# Redesigning an antibody against an Enterococcus DUF2969 protein

The binder covers a patch made mostly of beta strands, with nearby loops and the edge of a helix. Its heavy chain lies across hydrophobic and polar side chains, while its light chain meets a lysine and two glutamines. The target is a DUF2969 domain-containing protein from Enterococcus, and the binder is an antibody Fv.

Target sequence: MSKKNKDIEVRIEEEQQKVDGQQVIITKLLIGKKEIGRIVPKDSKKFTLEMNSENTGTVKSVEEGIETIIRQWNLAE

Starting design: VH: EVQLVESGGGLIQPGGSLRLSCVVSGFTVSNNLMSWIRQAPGKGLEWVSVITYVGSTYYADSVKGRFTISRDSSQNTLYLQMNSLRAEDTAVYYCARLYPDDNAWGQGTLVTVSS VL: DIQMTQSPSPLSASVGDRVTITCQASQDISDNLNWYQQKPGKAPKLLIHDASTLQAGVPSRFSGSGSGTDFTFTISSLQPEDIATYYCQQNKKLPWTFGGGTKVEIK

The two are predicted to dock like this:
């Protein structure tokens, strides 16, 4: 899946990973080969956002997380 | 309170189709890894399918190409469309969230495929 | 797919006995191994995750150990309410496959 912002394509990759002793699926956002952020399940209701290996907030859905990461990436560029 | 309620099972002839539903309350179906697991009478548990947060789907080889997992977020419902049914698909079908901190299963719905 | 092989099946034991069930994975799954209990007519119940971590509310007579390919589930002193079928399940890699199950009976 790819997302466009100013003709930049964001791709979605999913990876199974263990987080806090739980096997979960991480949603990664990439531009080219660079990962710009990831969305990590926290519990049944929340997801943690990570950018540059730092927690940058929580969201209630993967869709909200994708939008938030893209917005924050655009502002930093 | 978390509840998962399966329905749509029944008796069907080989080659037929059924659509199973799992109505979920207490959590949002699209925010969770949702799975179908089945158990043939007197047999063990067999994982059937999973749908991820972004809607990616995965299937056991035994059902690939015949079964389709899907969901409807507005109705908070998980589905399993089963086509080209075979006798070996006879089983109780469970919907489940298999996350260890919040493991939850429905009661199951019986599908019998017999002439 | 990762195959899970359980033994023994079935298993008969007396109340108070130590019961041991083993599970072998066809490839290294580290500690990504869960144990479920299923009583007749009921959905499975998760007892142990990550090979050895008990779920909240699970009696301490239940335990698990192992890593890699060989795993053990133990009931230290079998109680009448522990009559059930026990399944291991790997969650290292999709599909998250189950073992064949071990039916535990009172003799």
């Amino acid at each position: 899946m790819s997302k466009k912002n100013k003709d930049i394509e964001v791709r979605i990759e999913e990876e199974q990973q263990k987080v806090d002793g739980q096997q979960v699926i991480i949603t990664k956002l990439l531009i080219g080969k660079k990962e710009i952020g990831r969305i990590v399940p926290k519990d049944s209701k929340k997801f943690t956002l990570e950018m540059n290996s730092e927690n940058t907030g929580t969201v209630k859905s993967v869709e909200e997380g994708i939008e938030t990461i893209i917005r924050q990436w655009n502002l930093a560029e | 309170e978390v509840q998962l309620v399966e329905s749509g099972g029944g008796l069907i002839q080989p080659g037929g189709s059924l659509r199973l539903s799992c109505v979920v309350s207490g959590f949002t179906v699209s925010n969770n890894l949702m799975s179908w697991i089945r158990q043939a009478p007197g047999k063990g548990l067999e994982w059937v399918s999973v749908i991820t947060y972004v809607g990616s789907t995965y299937y056991a080889d035994s059902v690939k190409g015949r079964f389709t997992i899907s969901r409807d977020s507005s109705q908070n419902t998980l589905y399993l469309q089963m086509n080209s049914l075979r006798a070996e698909d006879t089983a109780v079908y469970y919907c489940a969230r298999l996350y260890p901190d919040d493991n939850a299963w429905g009661q199951g719905t019986l599908v019998t495929v017999s002439s | 797919d990762i195959q899970m092989t359980q033994s023994p099946s079935p298993l008969s034991a007396s109340v108070g006995d130590r019961v041991t069930i083993t599970c072998q994975a066809s490839q290294d799954i580290s500690d990504n191994l869960n144990w479920y209990q299923q009583k007749p007519g009921k959905a499975p119940k998760l007892l142990i995750h990550d090979a050895s971590t008990l779920q909240a509310g699970v009696p301490s007579r239940f335990s698990g150990s192992g890593s890699g390919t060989d795993f053990t589930f133990t009931i230290s002193s079998l109680q009448p309410e522990d009559i059930a079928t026990y399944y291991c399940q790997q969650n290292k890699k999709l599909p998250w496959t189950f073992g064949g199950g071990t039916k535990v009976e009172i003799k």

All structures here are modelled, and every verdict on binding is computed rather than measured. Numbering runs sequentially along each chain. Each design is made from, and compared with, the best so far, called the template.

## Design 1: light N32->R and light K93->R

Light N32 hydrogen-bonds to target K18 and Q23 and packs against Q23, while light K93 grazes target Q16. What happens when both become arginine?

Prediction: Computed binding goes down sharply. The model cannot place the antibody reliably. A long cation beside target K18 may be repelled, though either substitution could contribute.

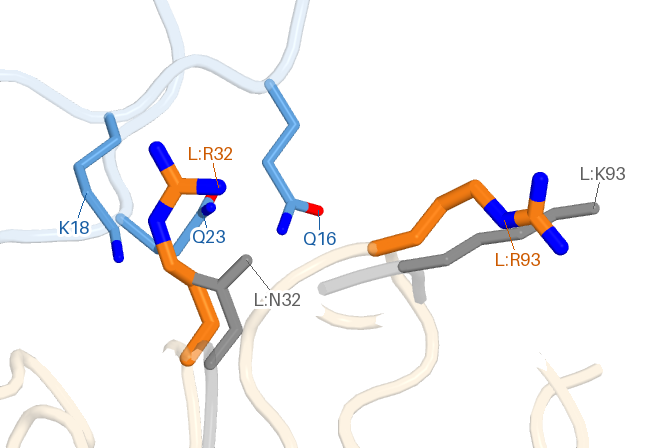
Light N32->R and K93->R, overlaid on the earlier pose near target Q16, K18 and Q23, with old side chains gray, new ones orange and target residues blue. Dashes in these pictures mark polar contacts in a single prediction; the text follows the consensus of the predictions, so the two can differ.

## Design 2: light N32->Q

Glutamine keeps the amide that light N32 offers target K18 and Q23, but adds a methylene. Does length matter?

Prediction: The design scores below the template. Its pose is uncertain, but a plausible reading is that the longer side chain overshoots its partners.

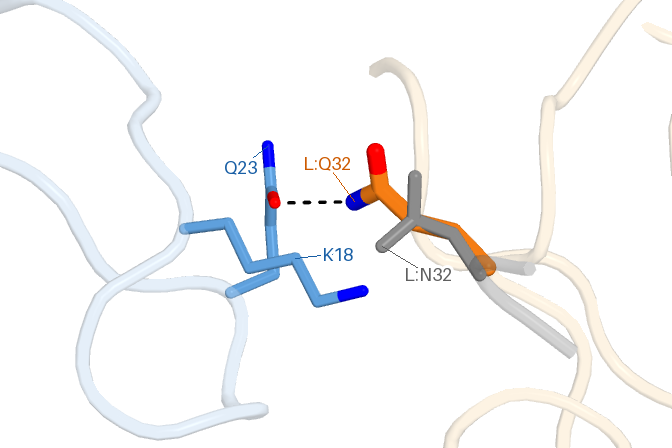
Light N32->Q beside target K18 and Q23.

## Design 3: heavy R97->Y

Heavy R97, at the base of CDR-H3, only brushes target S44. How does an aromatic ring fare here?

Prediction: Tyrosine is disfavored by the calculation, and no dependable pose emerges. So faint a contact explains little; the arginine may instead support the loop's shape.

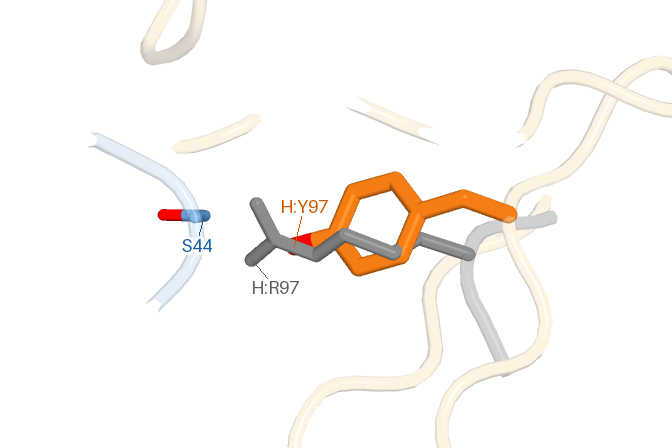
Heavy R97->Y near target S44.

## Design 4: heavy D102->Y and light D31->W

Heavy D102 hydrogen-bonds to target S44, and light D31 forms a salt bridge with target K18. What comes of trading both acids for aromatics?

Prediction: Computed binding holds about level, and the template stays. Heavy Y102 bonds to the backbone of target K42 and rests on D43 and S44, while light W31 finds no lasting partner. Gains and losses may cancel.

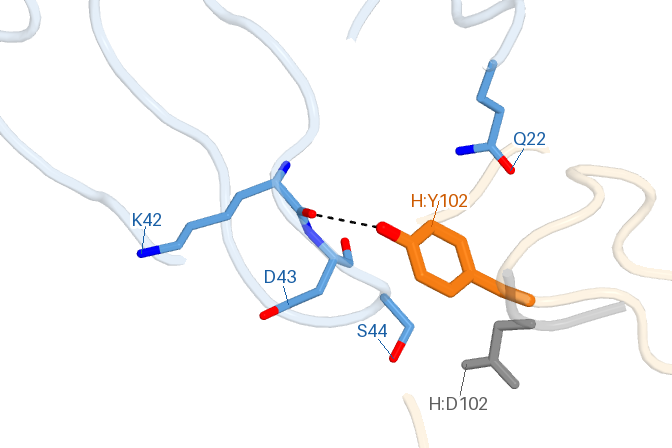
Heavy D102->Y with target Q22, K42, D43 and S44.

## Design 5: light L94->Y

Light L94 in CDR-L3 makes only glancing contact with target Q16. What would a larger side chain do?

Prediction: Predicted affinity decreases. Without a trustworthy pose the cause is unclear, although the ring may crowd the neighboring residues that hold Q16.

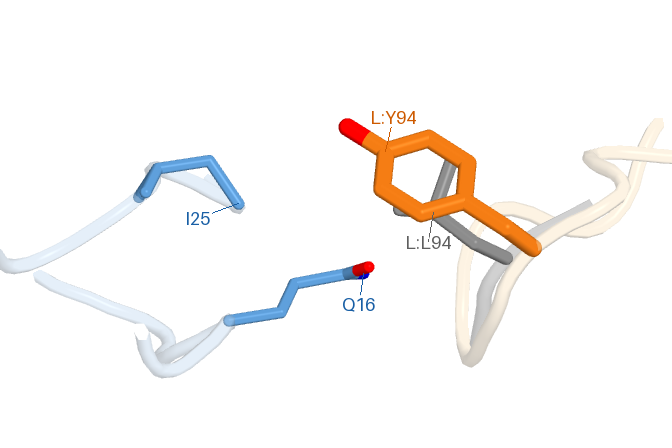
Light L94->Y near target Q16 and I25.

## Design 6: heavy V54->I and light N32->D

Heavy V54 in CDR-H2 lies against target E14, and light N32 bonds to target K18 and Q23. How do an extra carbon at one site and a negative charge at the other play out?

Prediction: The pair is favored by the calculation and becomes the template. Heavy I54 reaches target I12 as well as E14. Light D32 keeps its hold on Q23 and forms a salt bridge with K18, adding charge without adding length. Both changes make chemical sense, but neither is tested alone.

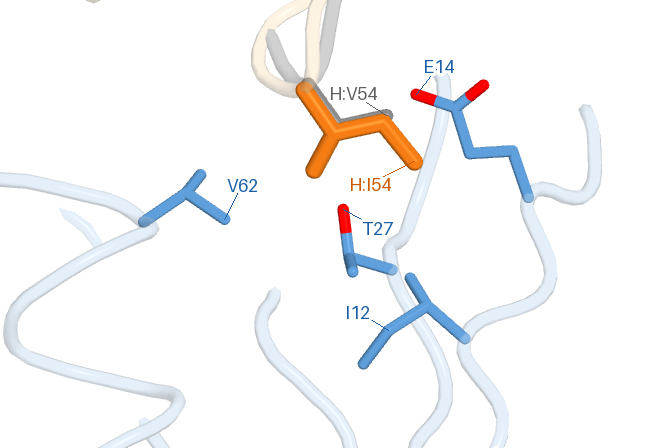
Heavy V54->I among target I12, E14, T27 and V62.

## Design 7: light D32->Q and light N91->S

Light D32 now pairs with target K18 and Q23. Light N91 packs on that same Q23 and bonds through its backbone to target Q16. What if the first grows and the second shrinks?

Prediction: This design scores far below the template, with no settled pose. Glutamine cannot form the salt bridge, and serine probably covers less of Q23; their shares cannot be separated.

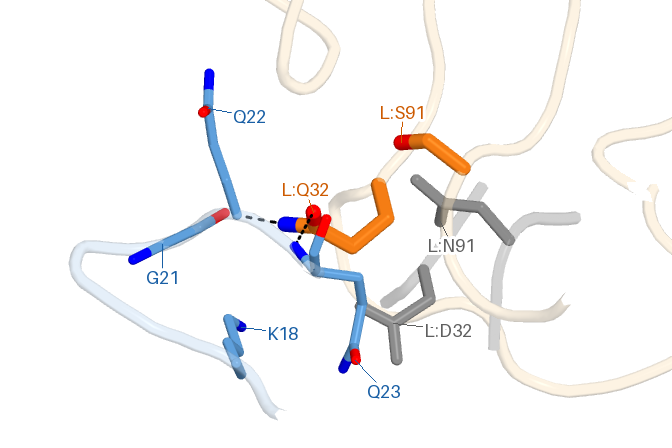
Light D32->Q and N91->S near target K18, G21, Q22 and Q23.

## Design 8: heavy Y53->S and heavy R97->N

Heavy Y53 nestles among target I25, P41, F47 and V62, whereas heavy R97 skims target S44. How do smaller polar residues compare?

Prediction: Predicted affinity decreases steeply, and the model finds no convincing arrangement. Serine would leave that hydrophobic cluster largely uncovered. Replacing R97 is also disfavored in design 3, however, so both substitutions are suspects.

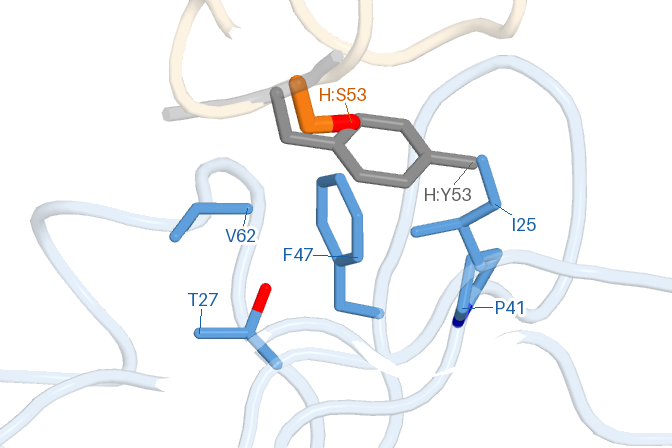
Heavy Y53->S facing target I25, T27, P41, F47 and V62.

## Design 9: heavy I54->P and light K93->S

Heavy I54 rests on target I12 and E14, and light K93 hardly reaches target Q16. What follows from proline and serine in their places?

Prediction: The calculation strongly disfavors the pair and leaves the pose unresolved. Proline lacks a backbone NH and restricts the chain, so it may distort CDR-H2, though the serine could also matter.

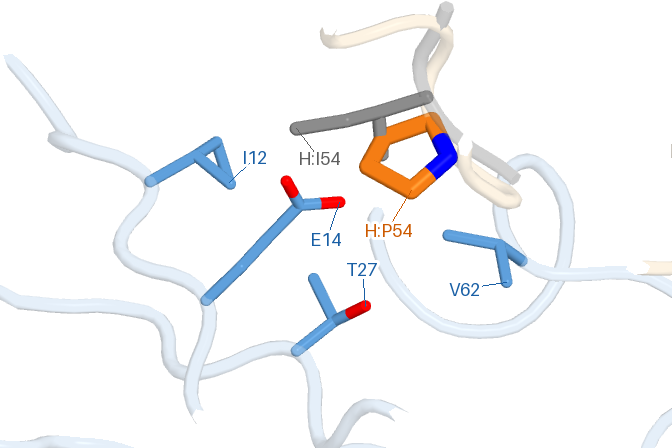
Heavy I54->P near target I12, E14, T27 and V62.

## Design 10: heavy Y99->W

Heavy Y99 in CDR-H3 leans on target V24. Does a broader ring make a difference?

Prediction: Computed binding is essentially unchanged, so tyrosine stays. Tryptophan bonds to target Q22 and packs on Q22, V24 and P41. Meanwhile heavy D101 and D102 lose hydrogen bonds to target Q22 and S44, respectively, perhaps offsetting the gain.

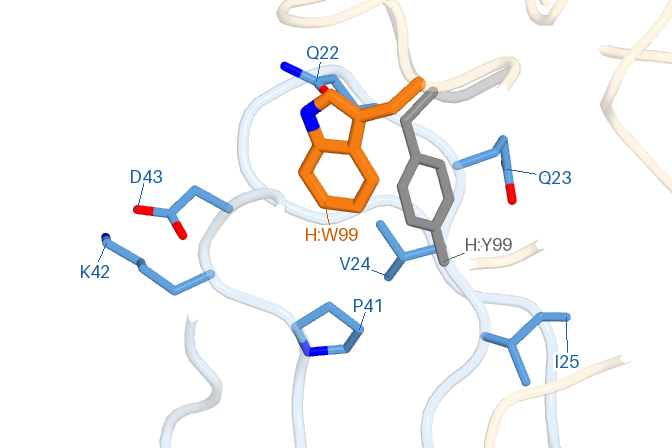
Heavy Y99->W with target Q22 through I25 and P41 through D43.

## Design 11: heavy S56->K

Heavy S56 hydrogen-bonds to target E14. How does a lysine behave next to this acid?

Prediction: It scores about even with the template and is not kept. Lysine scarcely meets E14, while the backbone of heavy I54 gains a bond to it. Opposite charges nearby do not guarantee a salt bridge.

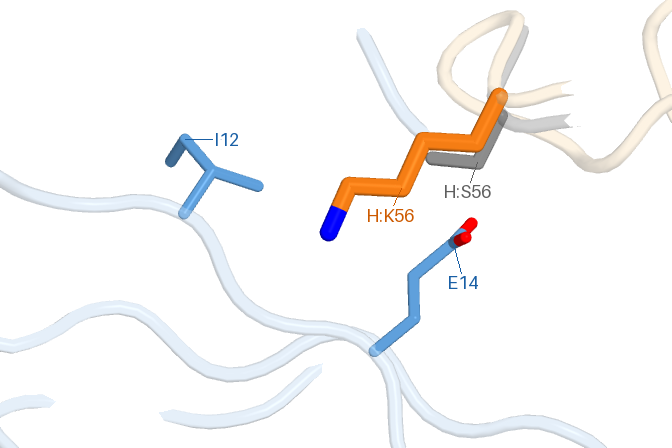
Heavy S56->K near target I12 and E14.

## Design 12: light D31->W

Light D31 forms a salt bridge with target K18. What does tryptophan do here as the sole substitution?

Prediction: Predicted affinity hardly moves, and the template stands. The ring only grazes K18, suggesting that this salt bridge contributes little overall.

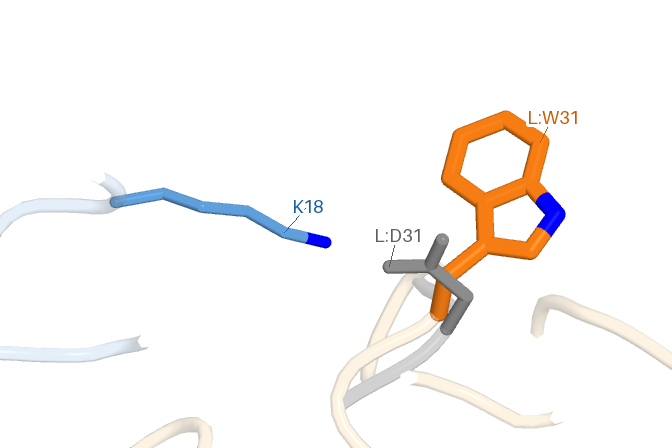
Light D31->W beside target K18.

## Design 13: heavy N31->V

Heavy N31 in CDR-H1 packs on target F47 and S61 and bonds to the backbone of K60. How does a hydrophobic side chain suit this spot?

Prediction: Computed binding goes down. Valine retains only the F47 contact, and CDR-H3 loses some packing too. The site seems to need an amide's hydrogen bonding, which valine cannot supply.

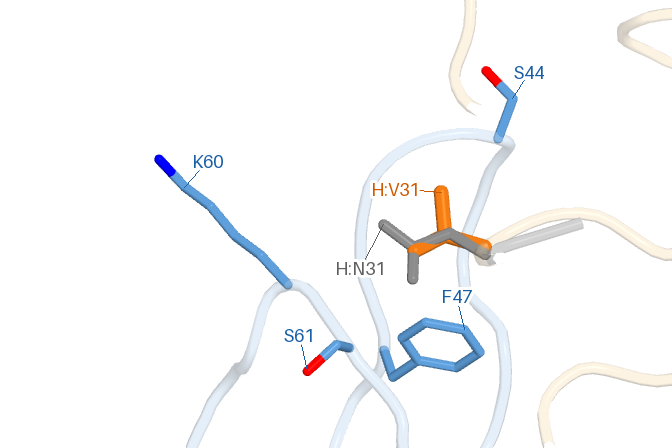
Heavy N31->V with target S44, F47, K60 and S61.

## Design 14: heavy T52->M

Heavy T52 both hydrogen-bonds to target E14 and packs against it. What happens when a longer, nonpolar side chain replaces it?

Prediction: Predicted affinity increases greatly, making this the template. Methionine spans target E14 and I25, and the backbones of heavy Y53, I54 and S56 gain bonds to E14. Some CDR-H1 and CDR-H3 contacts fade. The likely benefit is fuller packing, with the loop backbone taking over the hydroxyl's job.

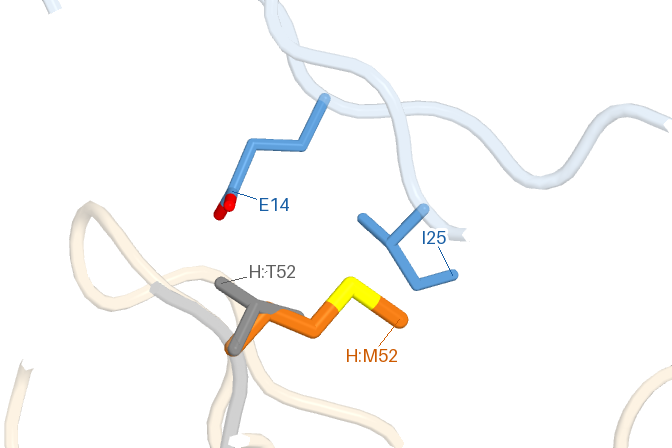
Heavy T52->M against target E14 and I25.

## Design 15: heavy M52->Y and heavy Y99->W

Heavy M52 covers target E14 and I25, and heavy Y99 now sits against target D43 and S44. What comes of enlarging both?

Prediction: The design scores above the template and replaces it. Heavy Y52 retains both contacts, while W99 packs on target Q23 and bonds to its backbone. Heavy P100 gains packing on target V24 and P41, so CDR-H3 may be better seated. Tryptophan alone makes little difference in design 10, but that template differs, so the credit remains undivided.

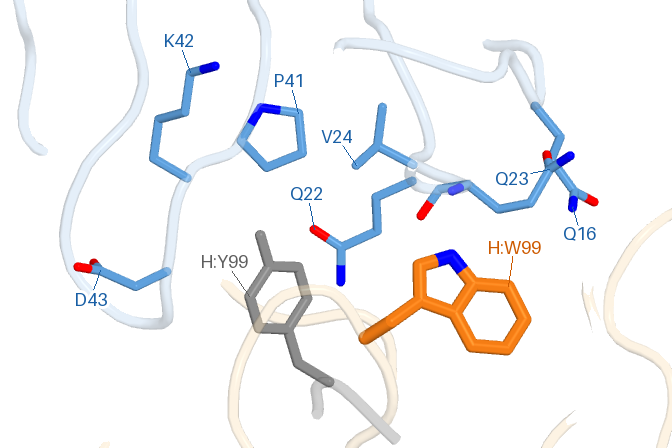
Heavy Y99->W with target Q16, Q22 through V24 and P41 through D43.

## Design 16: light D31->Q and light K93->H

Light D31 still pairs with target K18, and light K93 sits at the fringe of target Q16. Does giving up these charges matter?

Prediction: Computed binding stays much the same, and neither substitution is kept. Light Q31 just brushes K18, and H93 has no stable target contact. Both positions appear peripheral.

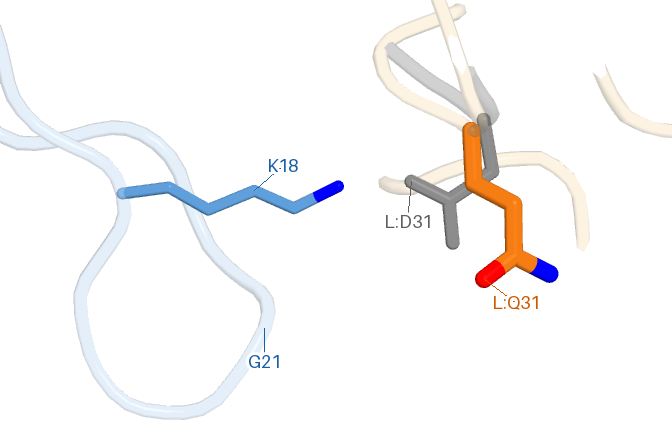
Light D31->Q near target K18 and G21.

## What this target wants from a binder

The best overall is design 15, which scores far above the start and has a confidently modelled interface. It carries heavy T52->Y, V54->I and Y99->W, plus light N32->D.

Final design: VH: EVQLVESGGGLIQPGGSLRLSCVVSGFTVSNNLMSWIRQAPGKGLEWVSVIYYIGSTYYADSVKGRFTISRDSSQNTLYLQMNSLRAEDTAVYYCARLWPDDNAWGQGTLVTVSS VL: DIQMTQSPSPLSASVGDRVTITCQASQDISDDLNWYQQKPGKAPKLLIHDASTLQAGVPSRFSGSGSGTDFTFTISSLQPEDIATYYCQQNKKLPWTFGGGTKVEIK

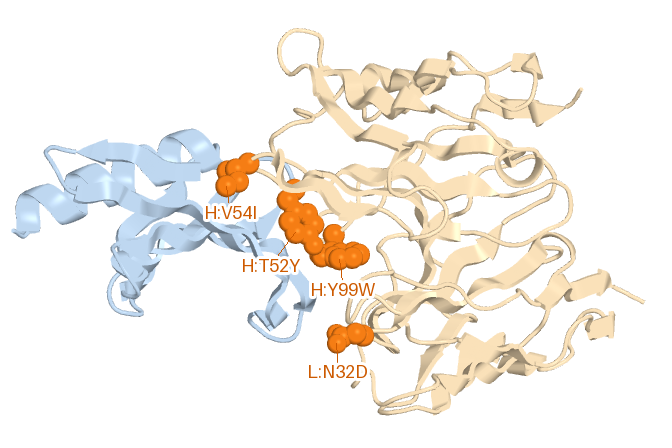
The final complex, with the target pale blue, the binder pale orange and side chains that differ from the start as orange spheres.

The predictions favor a heavy CDR-H2 that covers hydrophobic surface while its backbone bonds to target E14. The clearest lesson is a large side chain at heavy 52, methionine or tyrosine, reaching target I25. Beside it, they favor keeping aromatic heavy Y53 in the I25, P41, F47 and V62 cluster, and aliphatic heavy I54 against target I12. Heavy N31 supplies an amide for the target K60 backbone, and heavy 99 accepts either tyrosine or tryptophan.

On the light chain, the calculation favors a short polar residue at 32, with aspartate in the best design, facing target K18 and Q23. Light N91, K92 and W96 hold target Q16 in the final model. Light 31 and heavy 56 tolerate the substitutions tried.

The predictions argue against longer side chains at light 32, valine at heavy 31, and tyrosine at light 94 or heavy 97. Serine at heavy 53 or light 91 and proline at heavy 54 also look risky, although each appears only alongside another substitution.